Client: A tryptophan sits on a helix in the site I care about on FliS, a flagellar secretion chaperone from Actinomycetota.

The target is: MYAQPQQFYRQQAAQTASPAQLVLMLYNGALAEIARAGRGLAATPVDLEDVNDCLGRAQAIVTELAVTLDHERGGKVAANLAALYDFCIDRLVTANVTKSADGLDDVAQVLVGLRDAWEQACVNTAPVAAVTG

The starting minibinder is: MEEIVEIAKKILRSGPDEEEKSELWFELFKLYQEYRKTDDPEEKRKIKKKMKEVLRKSPKYGDIFDVDDVPEEEAPELSLKIVGIIQMEFLIKR

Computed backbone of the complex, before any changes:
Amino acid sequence: MYAQPQQFYRQQAAQTASPAQLVLMLYNGALAEIARAGRGLAATPVDLEDVNDCLGRAQAIVTELAVTLDHERGGKVAANLAALYDFCIDRLVTANVTKSADGLDDVAQVLVGLRDAWEQACVNTAPVAAVTG
Amino acid sequence: MEEIVEIAKKILRSGPDEEEKSELWFELFKLYQEYRKTDDPEEKRKIKKKMKEVLRKSPKYGDIFDVDDVPEEEAPELSLKIVGIIQMEFLIKR
């Protein structure tokens, strides 16, 4: 019996995704919403409601990343990450208020860098085939 | 490649203290961002050299491996692995 491979991988990833893989998904999700918002801002006519929803979701995702920081353990690293996330949130809010794509590239560049580092850590610390993850 | 990852993990687990890890993270992340933003091959070489200089300044790394033996072309990948491991080590443990 053959399970469909793509469906199997998706189901298993959702059920056994490590906390690190969930963070990677958040980075990728925020980047996707920012890219969609950028396309929406370039459209004629601009779909302002869709842009608002995309930037709102991106802001919510970055806020979740910021809230999960362990400042007690992370010290200055957590403080530096918090400052980067605050920068991103400020630029996302400003873009939404002004309905301008200015600043979205800056947010994307920060998030790509953090995502790249996280992705490398996920691959190289690829899980112990944990029974439960 | 696998040896570099294991060396990075060992350094970060048993070597630098919290302040040294924070400084390392900050410097390498900024250099990685600069590396990504430039298309000029000469600027990329200068940035890769700076990445190795950051790693060389820590005495603890000299005891584990010779940074000068790391090819410049691998410096961005090593830098990114170190940045990512630091992020994961301090931000996920419960």

Consultant: That is W118 of FliS, met by the binder's helix 4 and tail, while binder helix 2 covers the neighbouring surface. All structures and outcomes here come from comparing computed predictions, and none is measured. Each round mutates the template, the best binder so far.

Client: Take E18G+L80D+L91F. In helix 2, E18 grazes target R73 and G74. In helix 4, L80 rests on target D116, A117 and Q120, and L91 on L69 and W118. Better or worse?

Consultant: Far worse, by prediction, with no reliable bound arrangement. An aspartate beside target D116 may be repelled, but there are no contacts to confirm that.

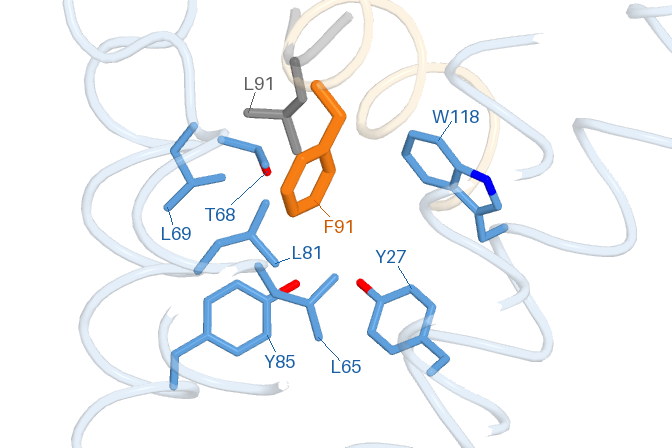
L91F near target L69, L81 and W118, with the old side chain gray, the new one orange and target residues blue. In every panel, a dashed line is a polar contact in that particular model; a bond that most other predictions lack is treated as absent in the text.

Client: Now E18I+E23D+Q87M. E18 only brushes FliS, E23 in helix 2 has no steady partner, and Q87 in helix 4 touches target L81 and W118. Does the binder become less sticky?

Consultant: No, it is predicted to be stickier, and becomes the template. I18 meets target V77, D23 forms a salt bridge with target K76, and M87 adds target L114. Extra nonpolar contact and charge pairing could both contribute.

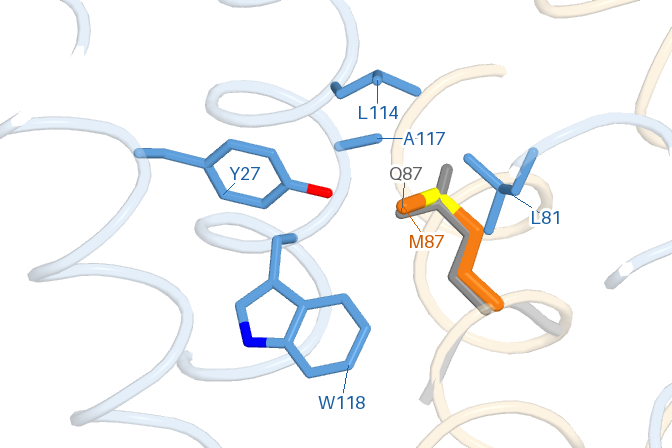
Q87M beside target L81, L114 and W118.

Client: S22 in helix 2 lies against target K76 and hydrogen-bonds to N80. Suppose I claim S22I beats the template. Do you agree?

Consultant: I disagree; modelled binding is far worse. I22 touches target K76 and V77, and binder R36 gains a salt bridge to target D116, but the N80 bond disappears. A branched side chain may be too bulky here.

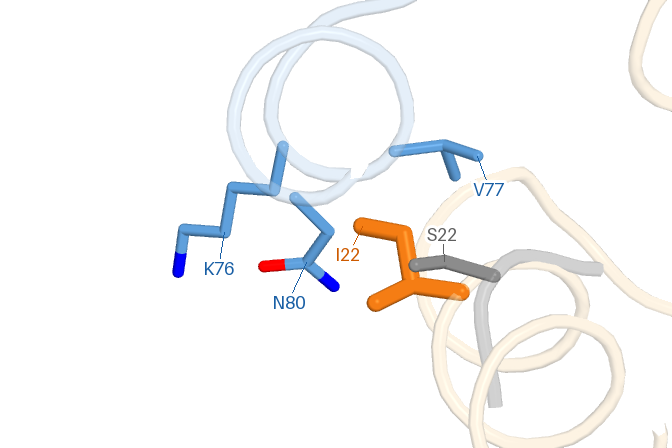
S22I beside target K76, V77 and N80.

Client: What would you expect from S22G, removing that same serine's side chain?

Consultant: Expect stronger binding, so this is carried forward. G22 bonds to target N80 through its backbone, and binder E19 and D23 settle against target K76, though binder K81 loses its packing against target Q120. Glycine beats serine, which beats isoleucine, suggesting that helix 2 needs to approach closely.

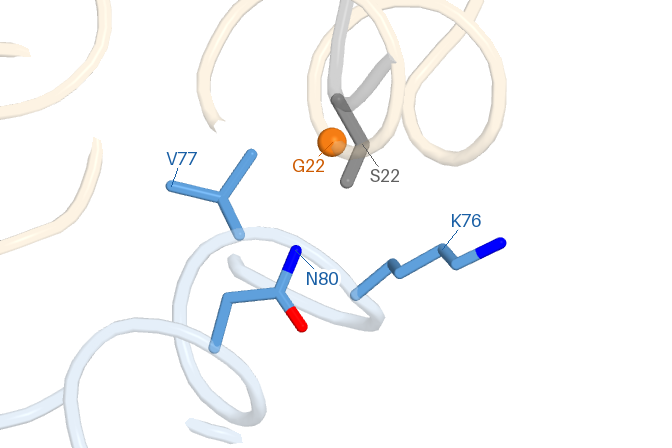
S22G beside target K76, V77 and N80.

Client: Please assess V5Q+G84F+L91F. V5 in helix 1 grazes target N124, G84 in helix 4 skims target A117, W118 and A121, and L91 contacts target V23, L69 and W118.

Consultant: A far worse binder in the prediction, which finds no trustworthy placement. Either new ring might crowd the area around target W118, but that is conjecture.

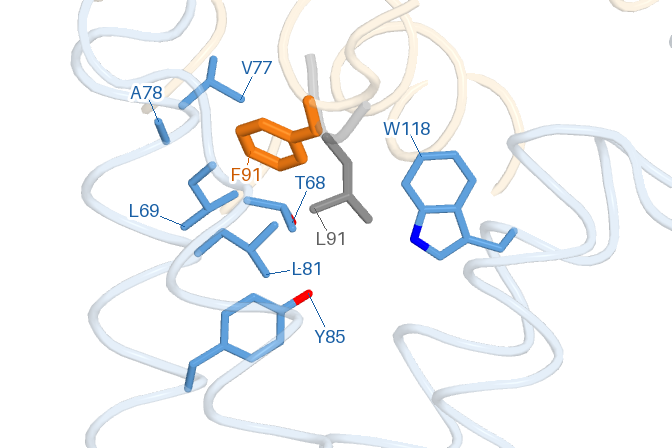
L91F among target L69, L81 and W118.

Client: Consider K21R+R36Y+F90E. In helix 2, K21 brushes target V77, while R36 bonds to target Q109 and touches V112. F90 in helix 4 covers target R73, G74 and V77. Is this less sticky?

Consultant: Yes, much less, as computed. R21 has no steady partner, Y36 touches target Q109 without hydrogen bonds, and E90 keeps target V77 and makes a backbone bond to R73. Binder G22 also loses its bond to target N80. New backbone bonds elsewhere apparently cannot offset the lost bonds and aromatic cover.

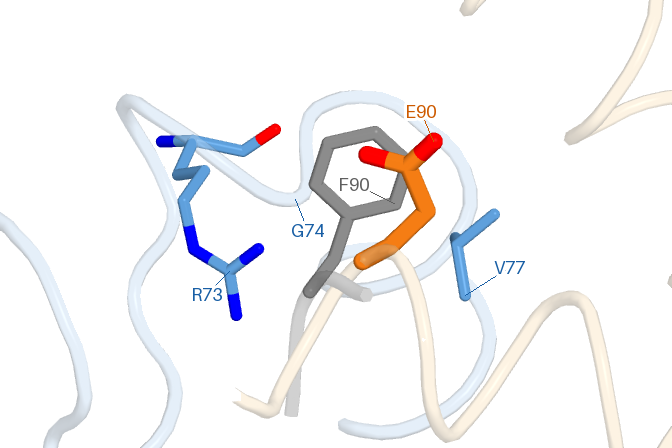
F90E near target R73, G74 and V77.

Client: In helix 4, M88 nestles against target W118, A121 and C122, and the E89 backbone bonds to target R73. My claim is that M88I+E89W improves things. Agreed?

Consultant: No; predicted binding is far worse. Both positions keep their partners, while binder E19 and K93 lose target K76 and T68, respectively. The contacts explain little, though branched isoleucine may fit less well than flexible methionine.

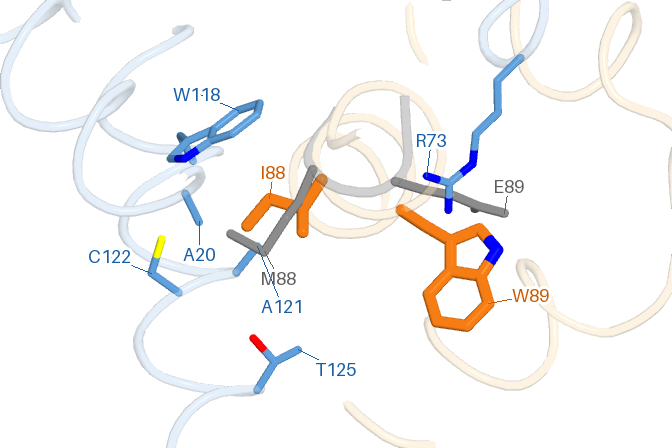
M88I+E89W with target R73, W118, A121 and C122.

Client: What should I expect from V5L+D23K+E89Y? V5 hardly reaches target N124, D23 pairs with target K76, and E89 has that backbone bond to target R73.

Consultant: Expect weaker binding. L5 now rests on target N124 and Y89 adds contact with target R73, but K23 loses the salt bridge and binder E19 lets go of target K76. Placing lysine beside lysine plausibly outweighs the gains.

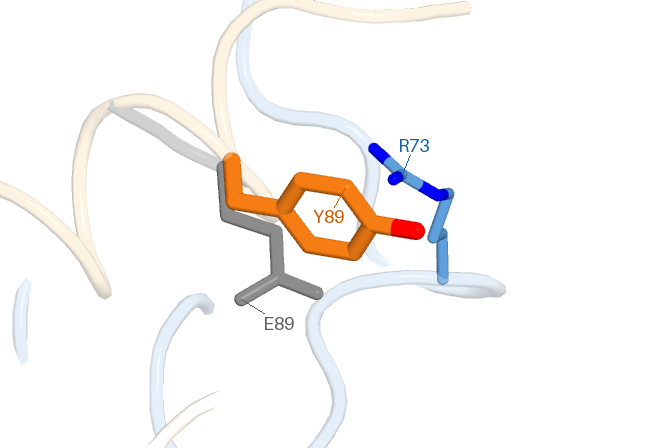
E89Y beside target R73.

Client: Is F26S+F29I+M87L better or worse? In helix 2, F26 lies on target N80, and F29 on target L84, G113 and L114. M87 contacts target L81, L114 and W118.

Consultant: Far worse, as modelled. S26 bonds to target N80, but I29 keeps only target G113, and L87 only W118. Binder Q33 and R36 lose their bonds to the target Q109 backbone. The shorter side chains probably leave the FliS leucine patch poorly covered.

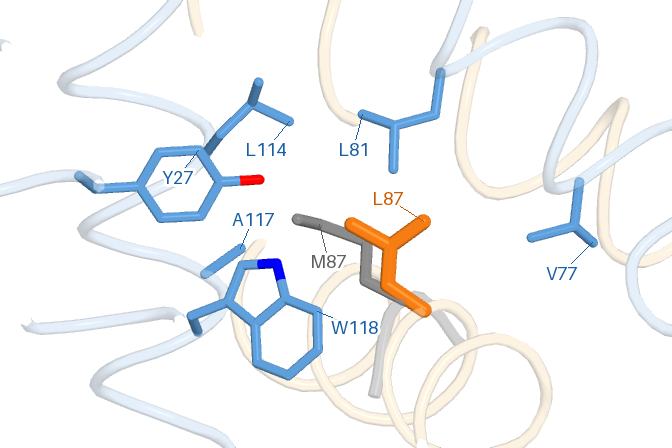
M87L near target L81, L114 and W118.

Client: With F29M+M88S, does stickiness drop? F29 covers that leucine patch, and M88 sits against target W118, A121 and C122.

Consultant: Yes, the predicted drop is large. M29 loses target L84, and S88 scarcely reaches target W118 and A121. Thinner nonpolar packing at both sites is the likely cost, despite a new salt bridge from binder R36 to target D116.

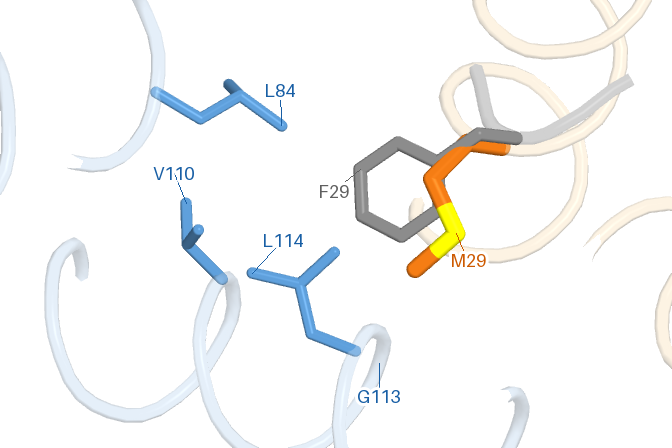
F29M near target L84, G113 and L114.

Client: In helix 4, I86 touches target V77, and F90 covers target R73, G74 and V77. Say I claim I86L+F90Y is better. Agree or disagree?

Consultant: Agree; it is predicted to bind better and becomes the template. L86 eases away from target V77, while Y90 keeps the ring's contacts and gains a backbone-to-backbone bond with target D70. Binder Y32 also meets target D116. That bond needs no hydroxyl, so the gain may reflect a subtle repositioning.

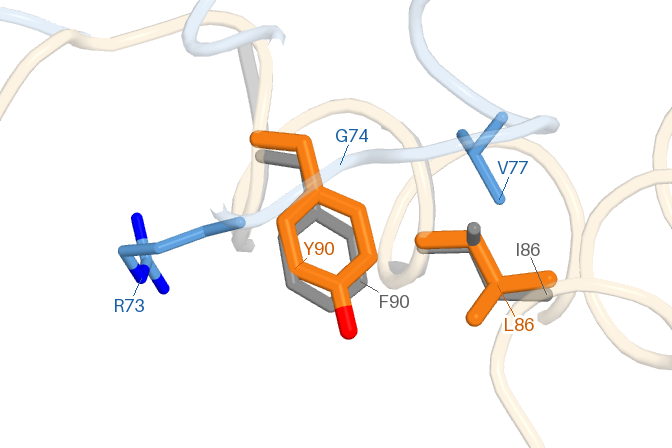
I86L+F90Y with target R73, G74 and V77.

Client: What would F26M+L91G+I92V do? F26 rests on target N80. L91 touches target L69 and W118, with a backbone bond to T68. In the tail, I92 contacts target P19, A20 and W118.

Consultant: Expect stronger binding; all three mutations are kept. M26 stays on target N80, G91 only skims the surface, and V92 retains just target W118. However, binder K93 gains a backbone-to-backbone bond with target T68. Smaller residues perhaps let the tail lie along the FliS loop.

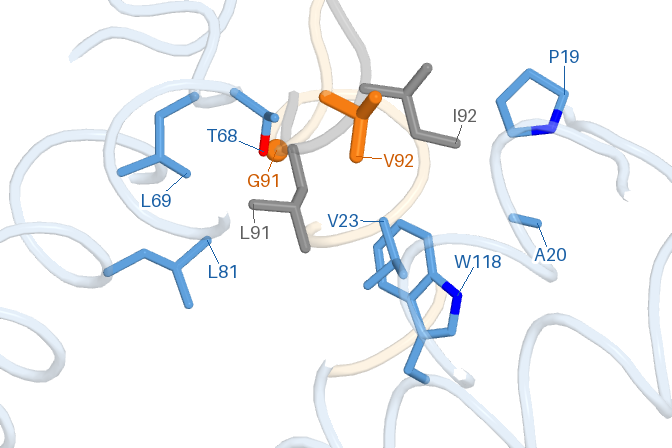
L91G+I92V near target A20, T68, L69 and W118.

Client: Could you assess I64S+K81E? I64 is in a loop with no lasting FliS contact, and K81 in helix 4 hydrogen-bonds to target Q120.

Consultant: Predicted binding stays comparable, so the template stands. S64 still has no partner, and E81 bonds to target Q120 and N124. Those amides can donate or accept hydrogen bonds, which may be why either charge works.

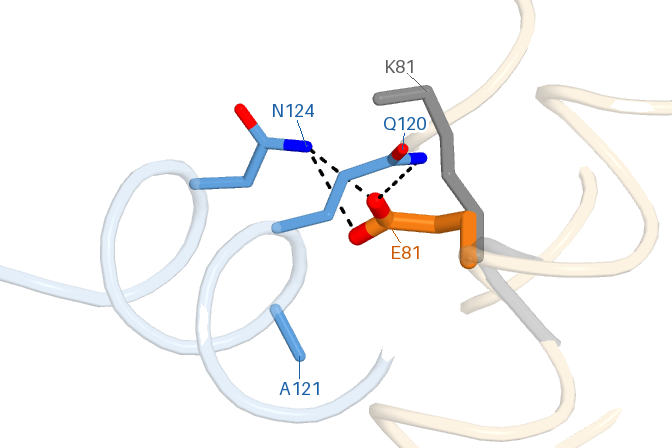
K81E beside target Q120 and N124.

Client: Is K81L+M87Q+V92I less sticky? K81 bonds to target Q120, M87 touches target L81, L114 and W118, and V92 touches that tryptophan too.

Consultant: No, about equally sticky by prediction, and the template is unchanged. L81 of the binder lies on target Q120 and N124, and I92 keeps target W118. Q87 trades target L114 for a hydrogen bond to Y27, possibly an even exchange.

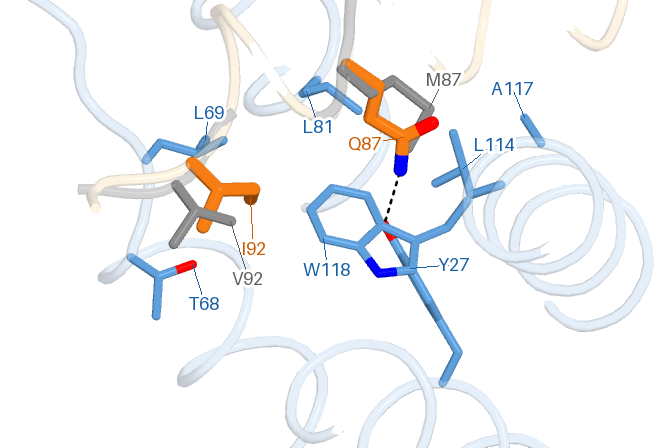
M87Q+V92I with target Y27, L81, L114 and W118.

Client: K21 grazes target V77, L80 rests on target D116, A117 and Q120, and G84 skims target A117, W118 and A121. Would you agree that K21R+L80I+G84F beats the template?

Consultant: I disagree; computed binding is far worse. R21 and I80 keep the same partners. F84 presses on target A117, W118, Q120 and A121, while binder V83 loses target A117 and binder K81 loses its bond to Q120. The ring may wedge the helices apart.

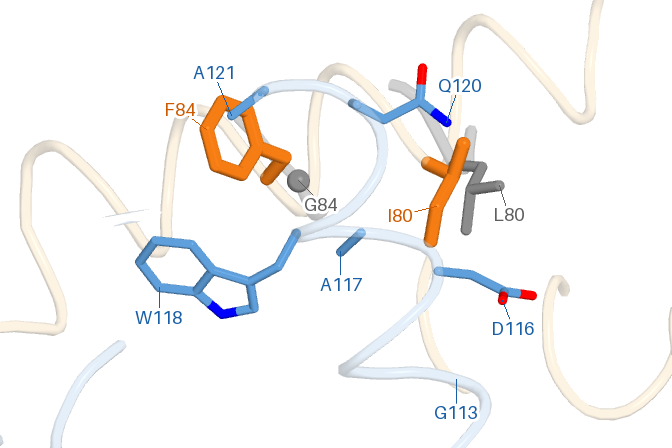
L80I+G84F against target D116, A117, W118, Q120 and A121.

Client: And your expectation for E19D+E77W+G84Y? All three old residues touch FliS lightly: E19 in helix 2 at K76, E77 in helix 4 at Q120, and G84 around A117.

Consultant: Expect much weaker binding, with no dependable docked structure. No mutation is isolated, but each round placing a ring at binder position 84 fares badly, which suggests too little room.

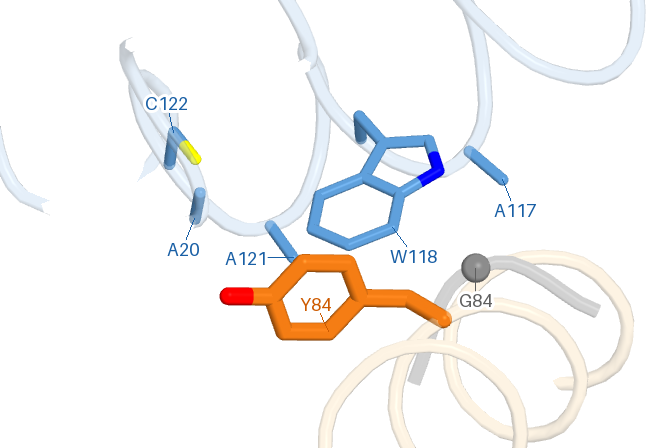
G84Y near target A117, W118 and A121.

Client: R94, at the binder's tip, has no steady FliS contact. Does R94Q make a better or worse binder?

Consultant: Neither; the prediction is comparable and the template stays. Q94 also finds no partner, which probably explains the indifference.

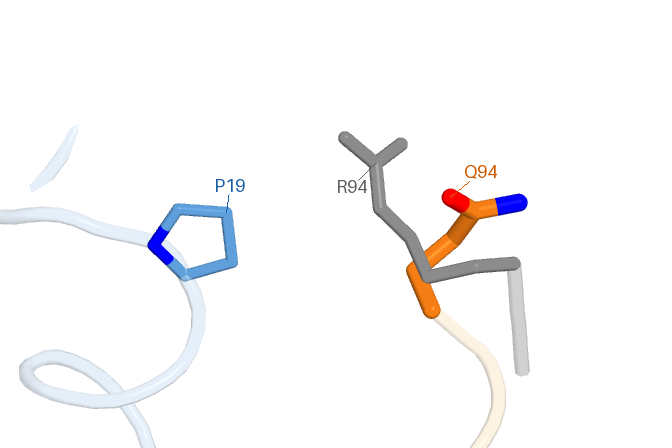
R94Q with target P19.

Client: Which design comes out best overall?

Consultant: The one carrying E18I+S22G+E23D+F26M+I86L+Q87M+F90Y+L91G+I92V. It is predicted to bind far better than the start, with a confidently modelled interface.

Its sequence is: MEEIVEIAKKILRSGPDIEEKGDLWMELFKLYQEYRKTDDPEEKRKIKKKMKEVLRKSPKYGDIFDVDDVPEEEAPELSLKIVGILMMEYGVKR

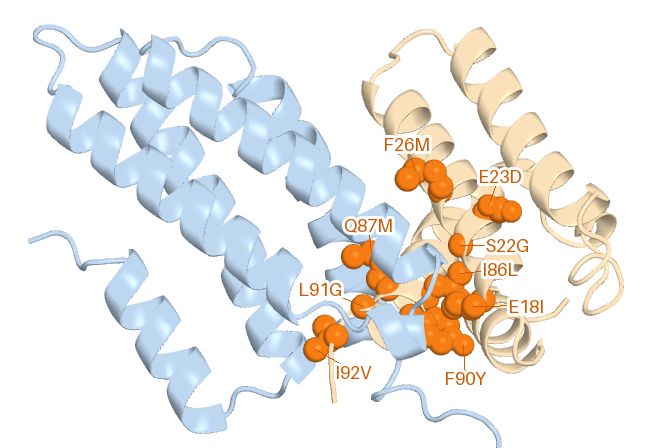
The final complex, with the target pale blue, the binder pale orange and side chains that differ from the start as orange spheres.

Client: So what does FliS want from a binder?

Consultant: The predictions favor a nonpolar core: binder W25 and F29 over target L84 and L114, L80 and V83 on target A117, and M87, M88 and V92 around target W118. Binder I18 and an aromatic ring at 90 cover target V77. At the rim, they favor acidic D23 and E89 facing target K76 and R73, and hydrogen bonds from binder G22, Q33 and K93 to target N80, Q109 and T68, respectively.

They also favor glycine at binder positions 22, 84 and 91, while 64, 81 and 94 look tolerant, and 87 appears to accept glutamine. They argue against bulk at 22, rings at 84 or 91, lysine at 23, acids at 80 or 90, and trimming or branching F29 and M88. Of those warnings, only the one for position 22 rests on single mutations; the others are inferred from combinations.